Client: My target is an OmpA-like domain-containing protein from Rhodocyclales. The site spans strands, helices and loops, and my binder is a nanobody.

Target sequence: MGPQPDAIIKLNPGSDRLTREMEARLAAIAARAREDARVMLRLESYVPDGGSPSLNLLRAEQSLQLIKKRLVDLEVSPRRIVLAPFGEEYATARDERRYWVEIYLIKPRL

Starting nanobody: QVQLQESGGGLVQAGGSLRLSCAASGNVFEIYVLGWYRQAPGKEREFVAAIGRRGRTFYADSVKGRFTISRDNAKNTVYLQMNSLKPEDTAVYYCASFGNQYWGQGTQVTVSS

Backbone model:
């Protein structure tokens, strides 16, 4: 039973464009981040197990950088954004997660 | 302020083993994905291994099957178990966060023939 993401951004395969719904989700999460400057945003991407590890990491990083760029355009400081590629921990039978970026708002412990 | 501190490097004969440790501050350990990079003299730094928050591991092709990355959440520590070491593994090994926001000072690993 792990924590739920604060937002899920569904990417379009083969495109760097986000749907209007996904843009609205990013704007909302950015607004929440601006309310508390201590909040860090951890972006987690789903990475499939097959193929080359180097290529899989590159693709995951590209997806994470896309979302990071949008958040920076929405005035979230890059220092507050953490990129975290991950594997298929949630479900092997559901491949649509390979096109998802999960966003977690995290307050560092004092 | 030291956020990542490596230990466990040293001199070892080819075929031998070493275990590197990376102690992280609690905030860095909880927030960032940690891994290992290395740099041999005259070469660029290269990725070695990383471990995700939920335990999924990633390895460079050159170390697969010989190196194992792991994490101990109670100690805020990431480990790199290096087996079957070769002279070409000789390098300074760095603990680092994915995205390069934090780096340790490095620990020397030297593998003699």
């Amino acid at each position: 039973m792990g924590p739920q993401p604060d937002a899920i951004i569904k990417l379009n395969p083969g495109s760097d464009r986000l749907t209007r719904e996904m843009e609205a989700r990013l704007a909302a999460i950015a607004a929440r981040a601006r309310e508390d400057a201590r909040v860090m945003l951890r972006l987690e991407s789903y990475v499939p197990d097959g193929g080359s590890p180097s290529l899989n990491l590159l693709r995951a990083e590209q997806s994470l950088q896309l979302i990071k760029k949008r958040l920076v355009d929405l005035e979230v400081s890059p220092r507050r954004i953490v990129l975290a590629p991950f594997g298929e921990e949630y479900a092997t039978a559901r491949d649509e997660r390979r096109y998802w970026v999960e966003i977690y708002l995290i307050k560092p412990r004092l | 302020q030291v956020q990542l501190q490596e230990s466990g490097g040293g001199l070892v004969q080819a075929g031998g083993s070493l275990r590197l440790s990376c102690a992280a501050s609690g905030n860095v350990f909880e927030i960032y994905v940690l891994g290992w990079y290395r740099q041999a003299p005259g070469k660029e730094r290269e990725f070695v291994a990383a471990i995700g928050r939920r335990g999924r591991t990633f390895y460079a092709d050159s170390v697969k099957g010989r190196f194992t990355i792991s994490r101990d959440n109670a100690k805020n520590t990431v480990y790199l178990q290096m087996n079957s070491l070769k002279p070409e593994d000789t390098a300074v090994y760095y603990c680092a966060s994915f995205g390069n926001q934090y780096w340790g000072q490095g620990t020397q690993v030297t593998v003699s023939s």

Consultant: Every structure and effect here is computed, and none rests on a binding measurement. Numbering runs sequentially along each chain, without an antibody scheme. Initially, the binder's CDR1 lies against target V82, A84, F86 and P108, CDR2 reaches R42, E44 and V47, and CDR3 meets E61, L83 and P85. Each candidate is built from the best design so far, the reference, and compared with it.

Client: How would R53W/F98L change the interaction?

Consultant: It is predicted to weaken it. Binder R53 gives up a salt bridge to target E44, and position 98 loses the ring lying against target E61, L83 and P85. No reliable pose emerges, and neither mutation can be blamed alone.

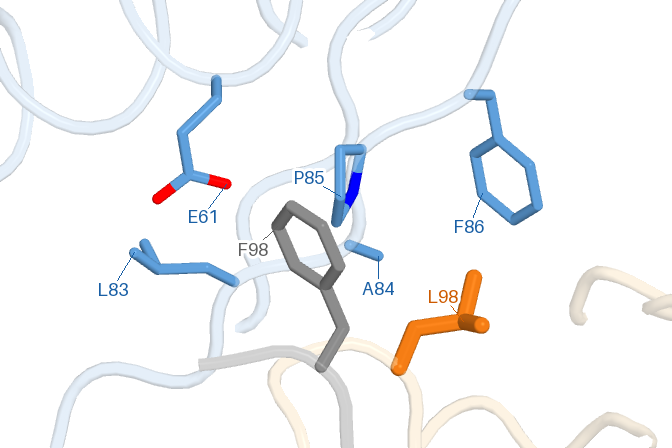
F98L near target E61, L83 and P85, with the old side chain gray, the new one orange and target residues blue. Dashes in these pictures mark polar contacts in a single prediction; only those that persist from model to model count as bonds in the text.

Client: Would I regret ordering N27Q/I31L?

Consultant: No, predicted binding improves, making this the reference. In CDR1, Q27 grazes target L110 instead of P108 and R109, while L31 keeps target P108 but leaves V82. Binder F98 gains target L64, and R53 loses its salt bridge. These mixed changes don't clearly explain the gain.

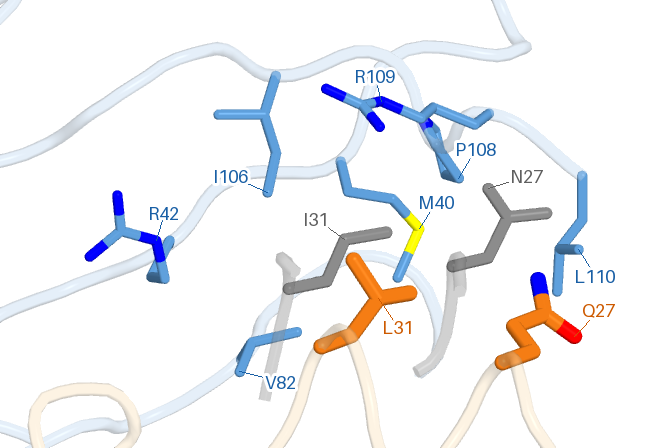
N27Q/I31L near target V82, P108, R109 and L110.

Client: Choose one label for L31P/Y32F: beneficial, detrimental or neutral.

Consultant: Detrimental, by prediction. Binder L31 and Y32 rest on target P108 and V82, and the candidate has no dependable placement. Proline may distort CDR1, though its effect isn't isolated.

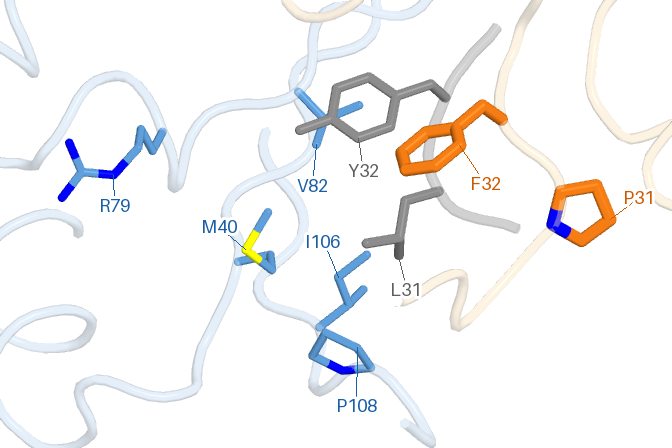
L31P/Y32F overlaid on the reference pose, near target V82 and P108.

Client: Does Q27N/V33F make the binder less effective?

Consultant: Yes, less effective in the model, with no clear pose. Binder Q27 only brushes the target, whereas V33 sits against target A84 and P85, where a bulky ring may not fit.

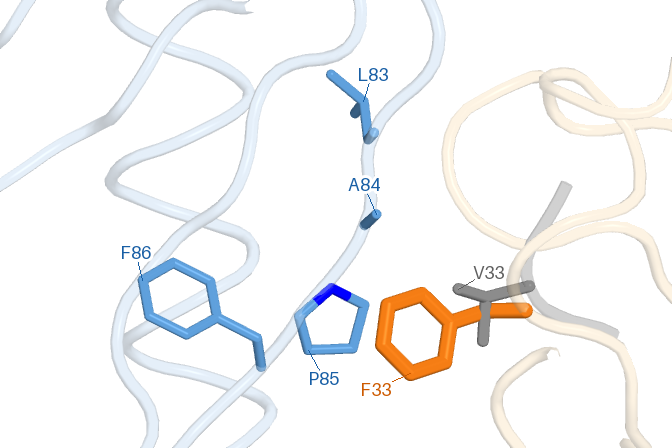
V33F overlaid on the reference pose, near target A84 and P85.

Client: Quick check on R56K/F98I: gain, loss or wash?

Consultant: A predicted loss. In CDR2, R56 hydrogen-bonds to the target's V47 backbone and pairs with D49. Lysine keeps the charge but offers fewer hydrogen bonds. That may matter, but binder F98's ring goes too, and the new contacts are uncertain.

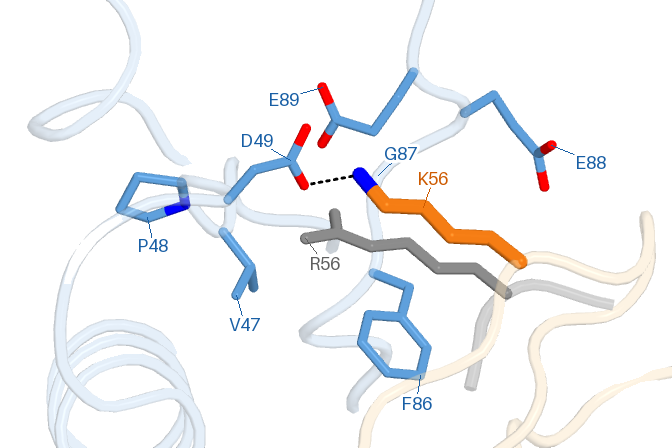
R56K near target V47 and D49.

Client: Which way does affinity move with F58D/Y59H?

Consultant: Downward, as computed. In CDR2, F58 covers target V47 and L57, while Y59 skims P53. Losing that hydrophobic cover could hurt here, but there is no trustworthy pose to confirm it.

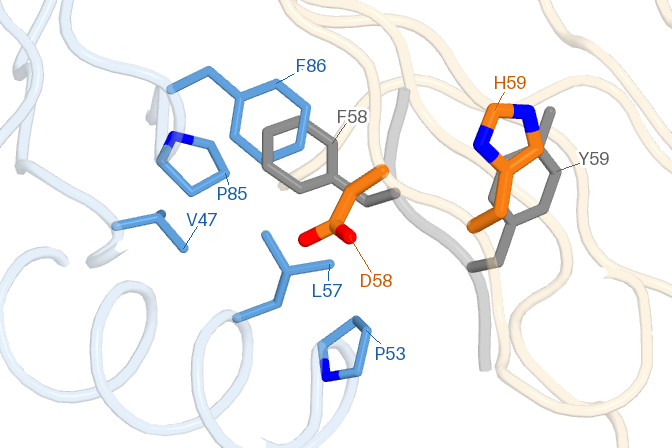
F58D/Y59H near target V47, P53 and L57.

Client: What would L31R/R56S do to the interaction?

Consultant: It is expected to weaken it, leaving the placement unresolved. A charge replaces the leucine against target P108, and serine cannot reproduce arginine's salt bridge to target D49. Either could be responsible.

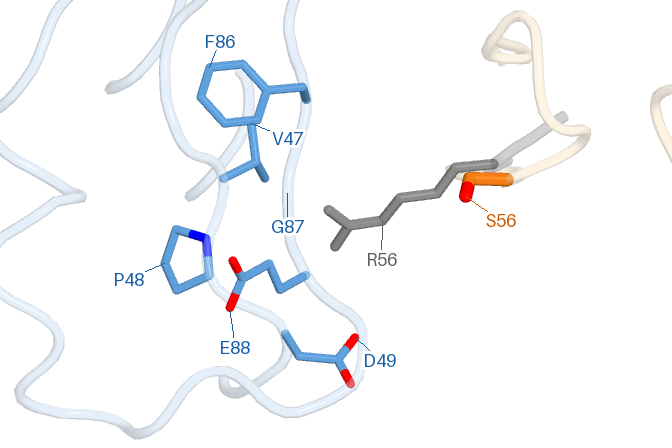
R56S overlaid on the reference pose, near target V47 and D49.

Client: Is A50V/F58R an order I'd regret?

Consultant: No, modelled binding improves, and both mutations carry forward. In CDR2, A50 has no steady contact, but V50 reaches target L57 and F86, plausibly filling a hydrophobic gap. Binder R58 pairs with target D49, lies against F86 and takes over the V47 backbone bond from binder R56.

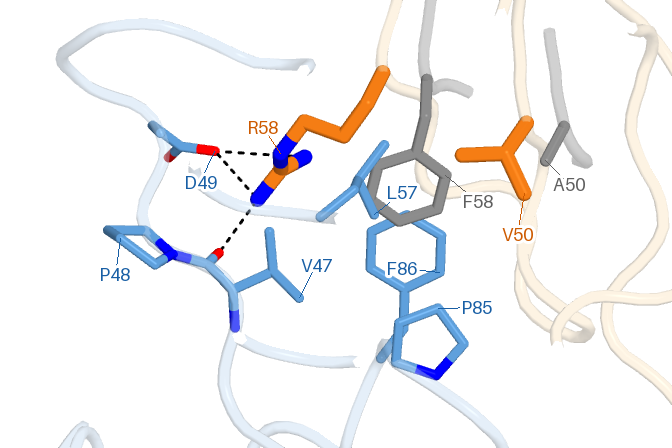
A50V/F58R near target V47, D49, L57 and F86.

Client: Is R53K/Y59L beneficial, detrimental or neutral?

Consultant: Detrimental, the predictions say. Binder K53 still faces the like charge of target R42, and L59 still only grazes target P53. Binder F98 gains target L57, but R56 loses a bond to the target's G87 backbone, which may contribute.

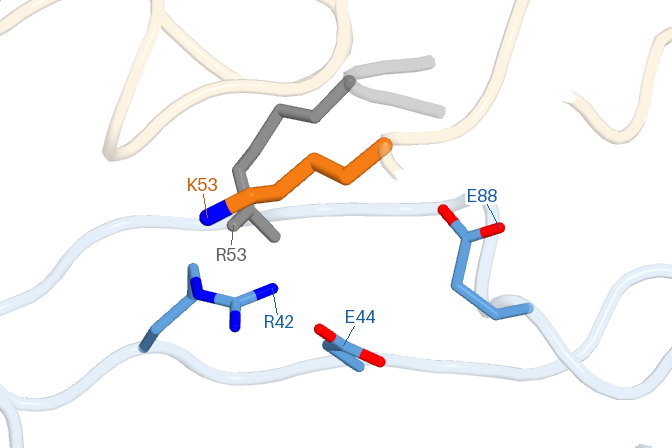
R53K near target R42, E44 and E88.

Client: Does Y32F/R58D render the binder less effective?

Consultant: No, it is predicted to be more effective and becomes the reference. Binder F32 stays on target V82. D58 gives up the salt bridge and rests against target P53 and F86, while binder R56 gains bonds to the target's V47 and P48 backbone. Removing a neighbouring arginine may free R56 to settle there.

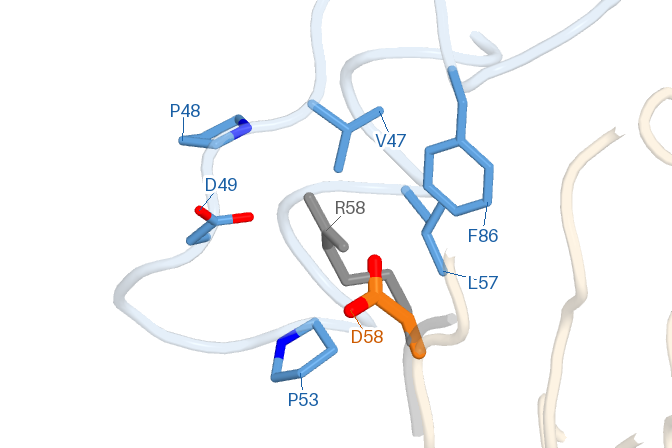
R58D near target V47, D49, P53 and F86.

Client: F98Y: gain, loss or wash?

Consultant: A large predicted loss, without a credible pose. In CDR3, F98 nestles among target L57, E61, L64, L83 and P85. That mostly nonpolar pocket may have no room or bonding partner for an added hydroxyl.

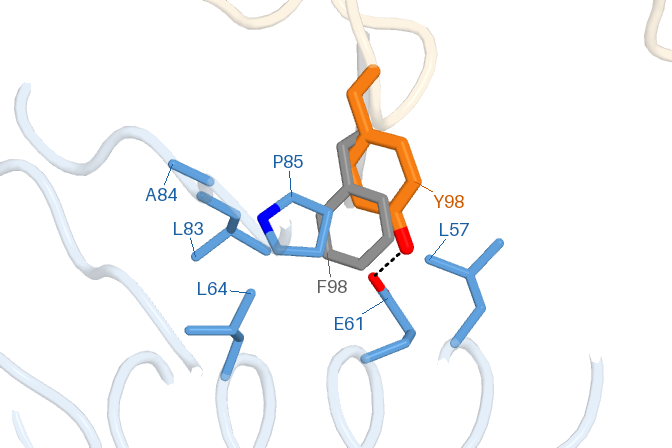
F98Y near target L57, E61, L64 and L83.

Client: Where does affinity go with F32Q?

Consultant: Sharply downward in the model. Binder F32 leans on target V82, and flexible, polar glutamine probably covers that hydrophobic side chain poorly, though its own contacts can't be established.

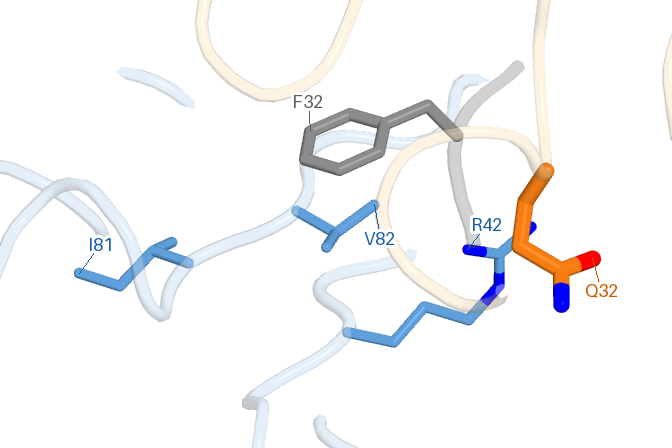
F32Q overlaid on the reference pose, near target I81 and V82.

Client: How would L31I/V33A affect binding?

Consultant: It is predicted to weaken it greatly. Binder I31 adds target V82, I106 and P108 to the existing M40 contact, but A33 keeps only P85, losing A84. Binder F98 also leaves target L64. Trimming position 33 may outweigh the added contacts, although the mutations aren't separated.

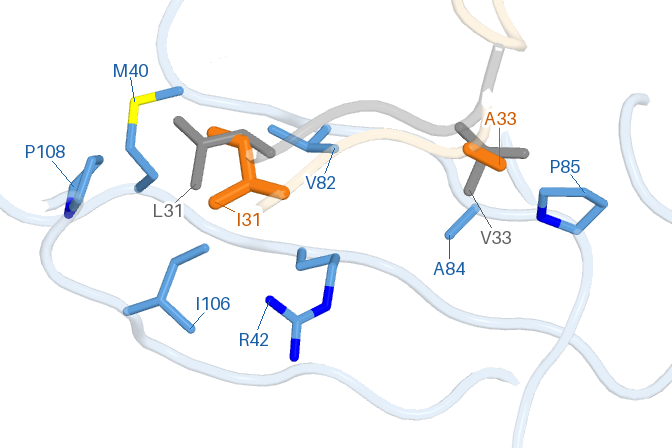
L31I/V33A near target M40, V82, A84 and P85.

Client: Would I regret V50A, binding-wise?

Consultant: Probably; predicted binding gets far worse, with no settled pose. This lone reversion supports valine's importance, presumably because alanine is too short to reach target L57 and F86.

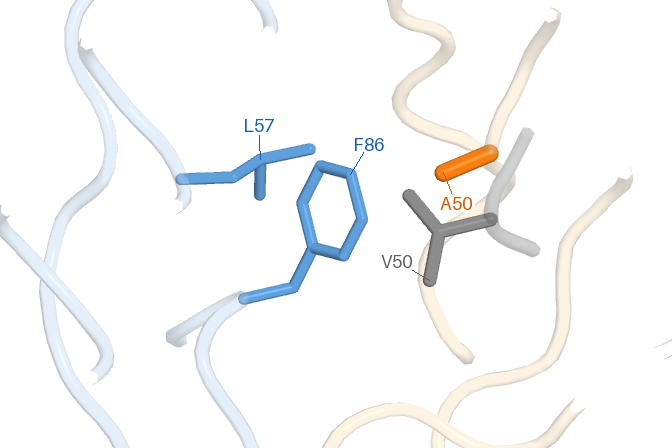
V50A near target L57 and F86.

Client: Which label fits D58E: beneficial, detrimental or neutral?

Consultant: Neutral, as modelled, so D58 stays. Both acids lie against target P53 and F86. The longer glutamate approaches the like charge of target D49 at no evident cost.

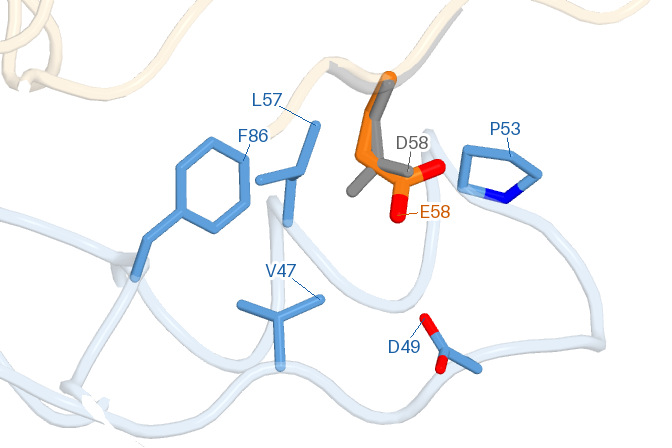
D58E near target D49, P53 and F86.

Client: Is the binder less effective with N100D?

Consultant: No, about equally effective by prediction, and N100 stays. In CDR3, a hydrogen bond to target E61 gives way to neighbouring negative charges. Binder E30 gains a bond to the target's R109 backbone, perhaps compensating.

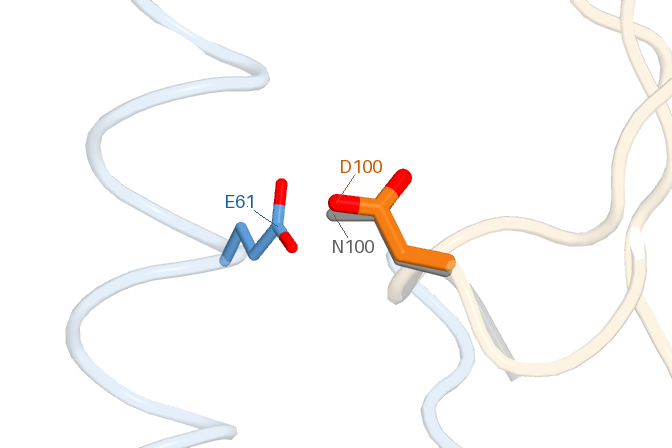
N100D near target E61.

Client: Gain, loss or wash for F32Y/R56W?

Consultant: A large computed loss. Binder Y32 still meets target V82. W56 spreads over target V47, P85, F86 and G87 but forfeits arginine's backbone bonds and D49 salt bridge, and binder V50 loses target F86. Bulk seems a poor substitute for those polar links, though tyrosine may share the blame.

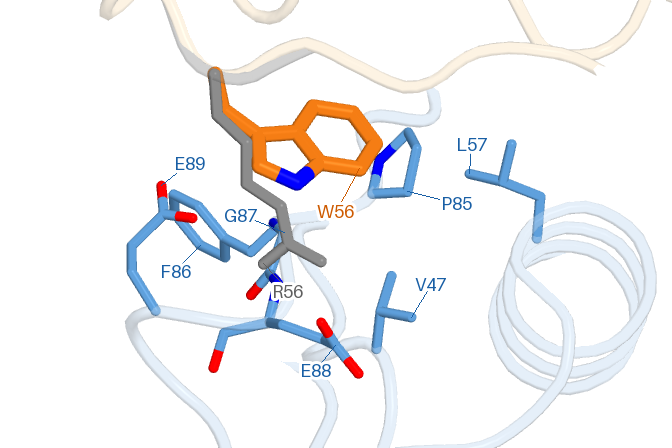
R56W near target V47, P85, F86 and G87.

Client: In which direction does F98V move affinity?

Consultant: Upward, by prediction, giving a new reference. Valine keeps only target L57 from the ring's pocket, and the pose shifts. Binder L31 gains target V82 and I106, V33 trades target P85 for F86, and R54 loses its salt bridge to target E88. The smaller residue may let CDR1 seat better.

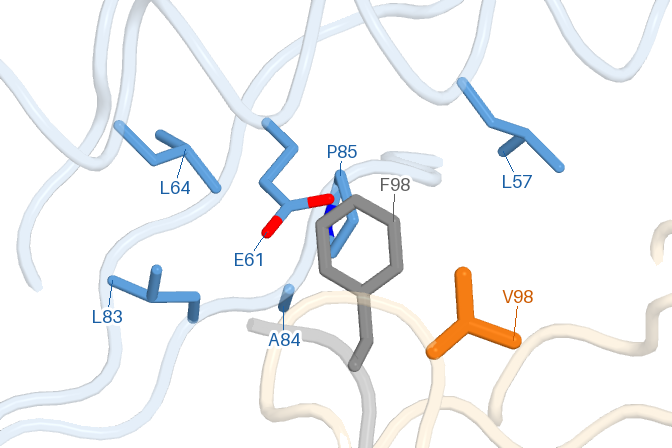
F98V near target L57, L64, L83 and P85.

Client: How would R56Q alter the interaction?

Consultant: It is expected to weaken it severely, with no convincing pose. Binder R56 bonds to the target's V47 and G87 backbone, lies along F86 and E88, and pairs with D49. Shorter, uncharged glutamine probably can't sustain that network.

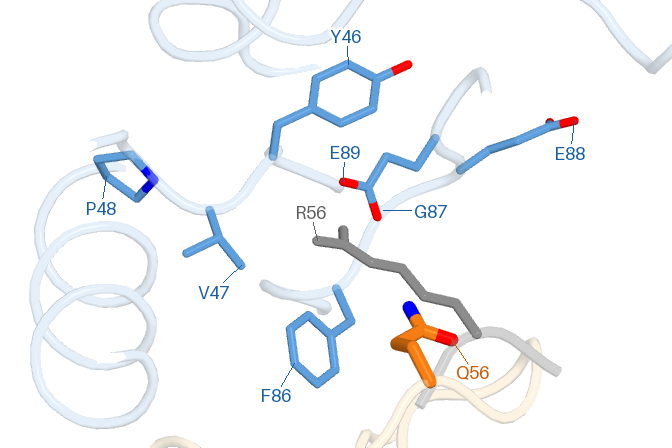
R56Q near target V47, F86, G87 and E88.

Client: Which design comes out best overall?

Consultant: The one carrying N27Q/I31L/Y32F/A50V/F58D/F98V. It is predicted to bind far better than the start, with moderate confidence in its interface.

Final sequence: QVQLQESGGGLVQAGGSLRLSCAASGQVFELFVLGWYRQAPGKEREFVAVIGRRGRTDYADSVKGRFTISRDNAKNTVYLQMNSLKPEDTAVYYCASVGNQYWGQGTQVTVSS

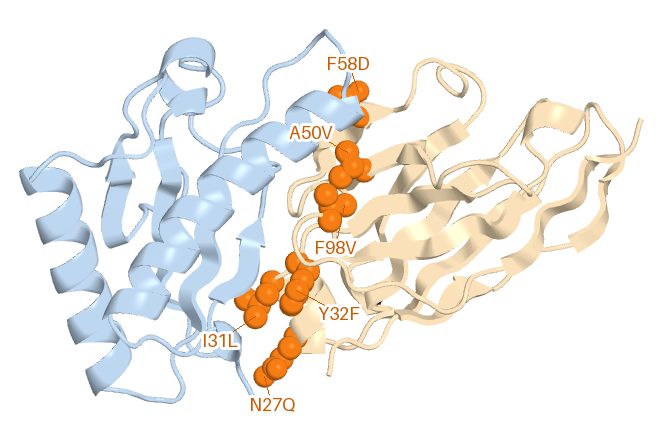
The whole final complex, target pale blue and binder pale orange, with side chains that differ from the start as orange spheres.

Client: So what does this target want from a binder?

Consultant: The predictions favor hydrophobic contact beside a polar anchor. The anchor is binder R56, gripping target D49 and nearby loop backbone, while the CDR2 backbone bonds to target E88. For hydrophobic contact, they favor valine at binder 50 against target L57 and F86, valine at 33 against A84 and F86, and phenylalanine at 32 against V82. Binder L31 and framework F47 extend that surface, though their separate contributions are untested.

At binder 98, valine beats phenylalanine despite touching less, so the fit of the whole interface appears to matter more than one residue's contacts. Position 58 accepts either acid, and 100 accepts asparagine or aspartate. The predictions argue most clearly against glutamine at 32 or 56, alanine at 50 and tyrosine at 98. Paired mutations also caution against resizing V33 or replacing R53.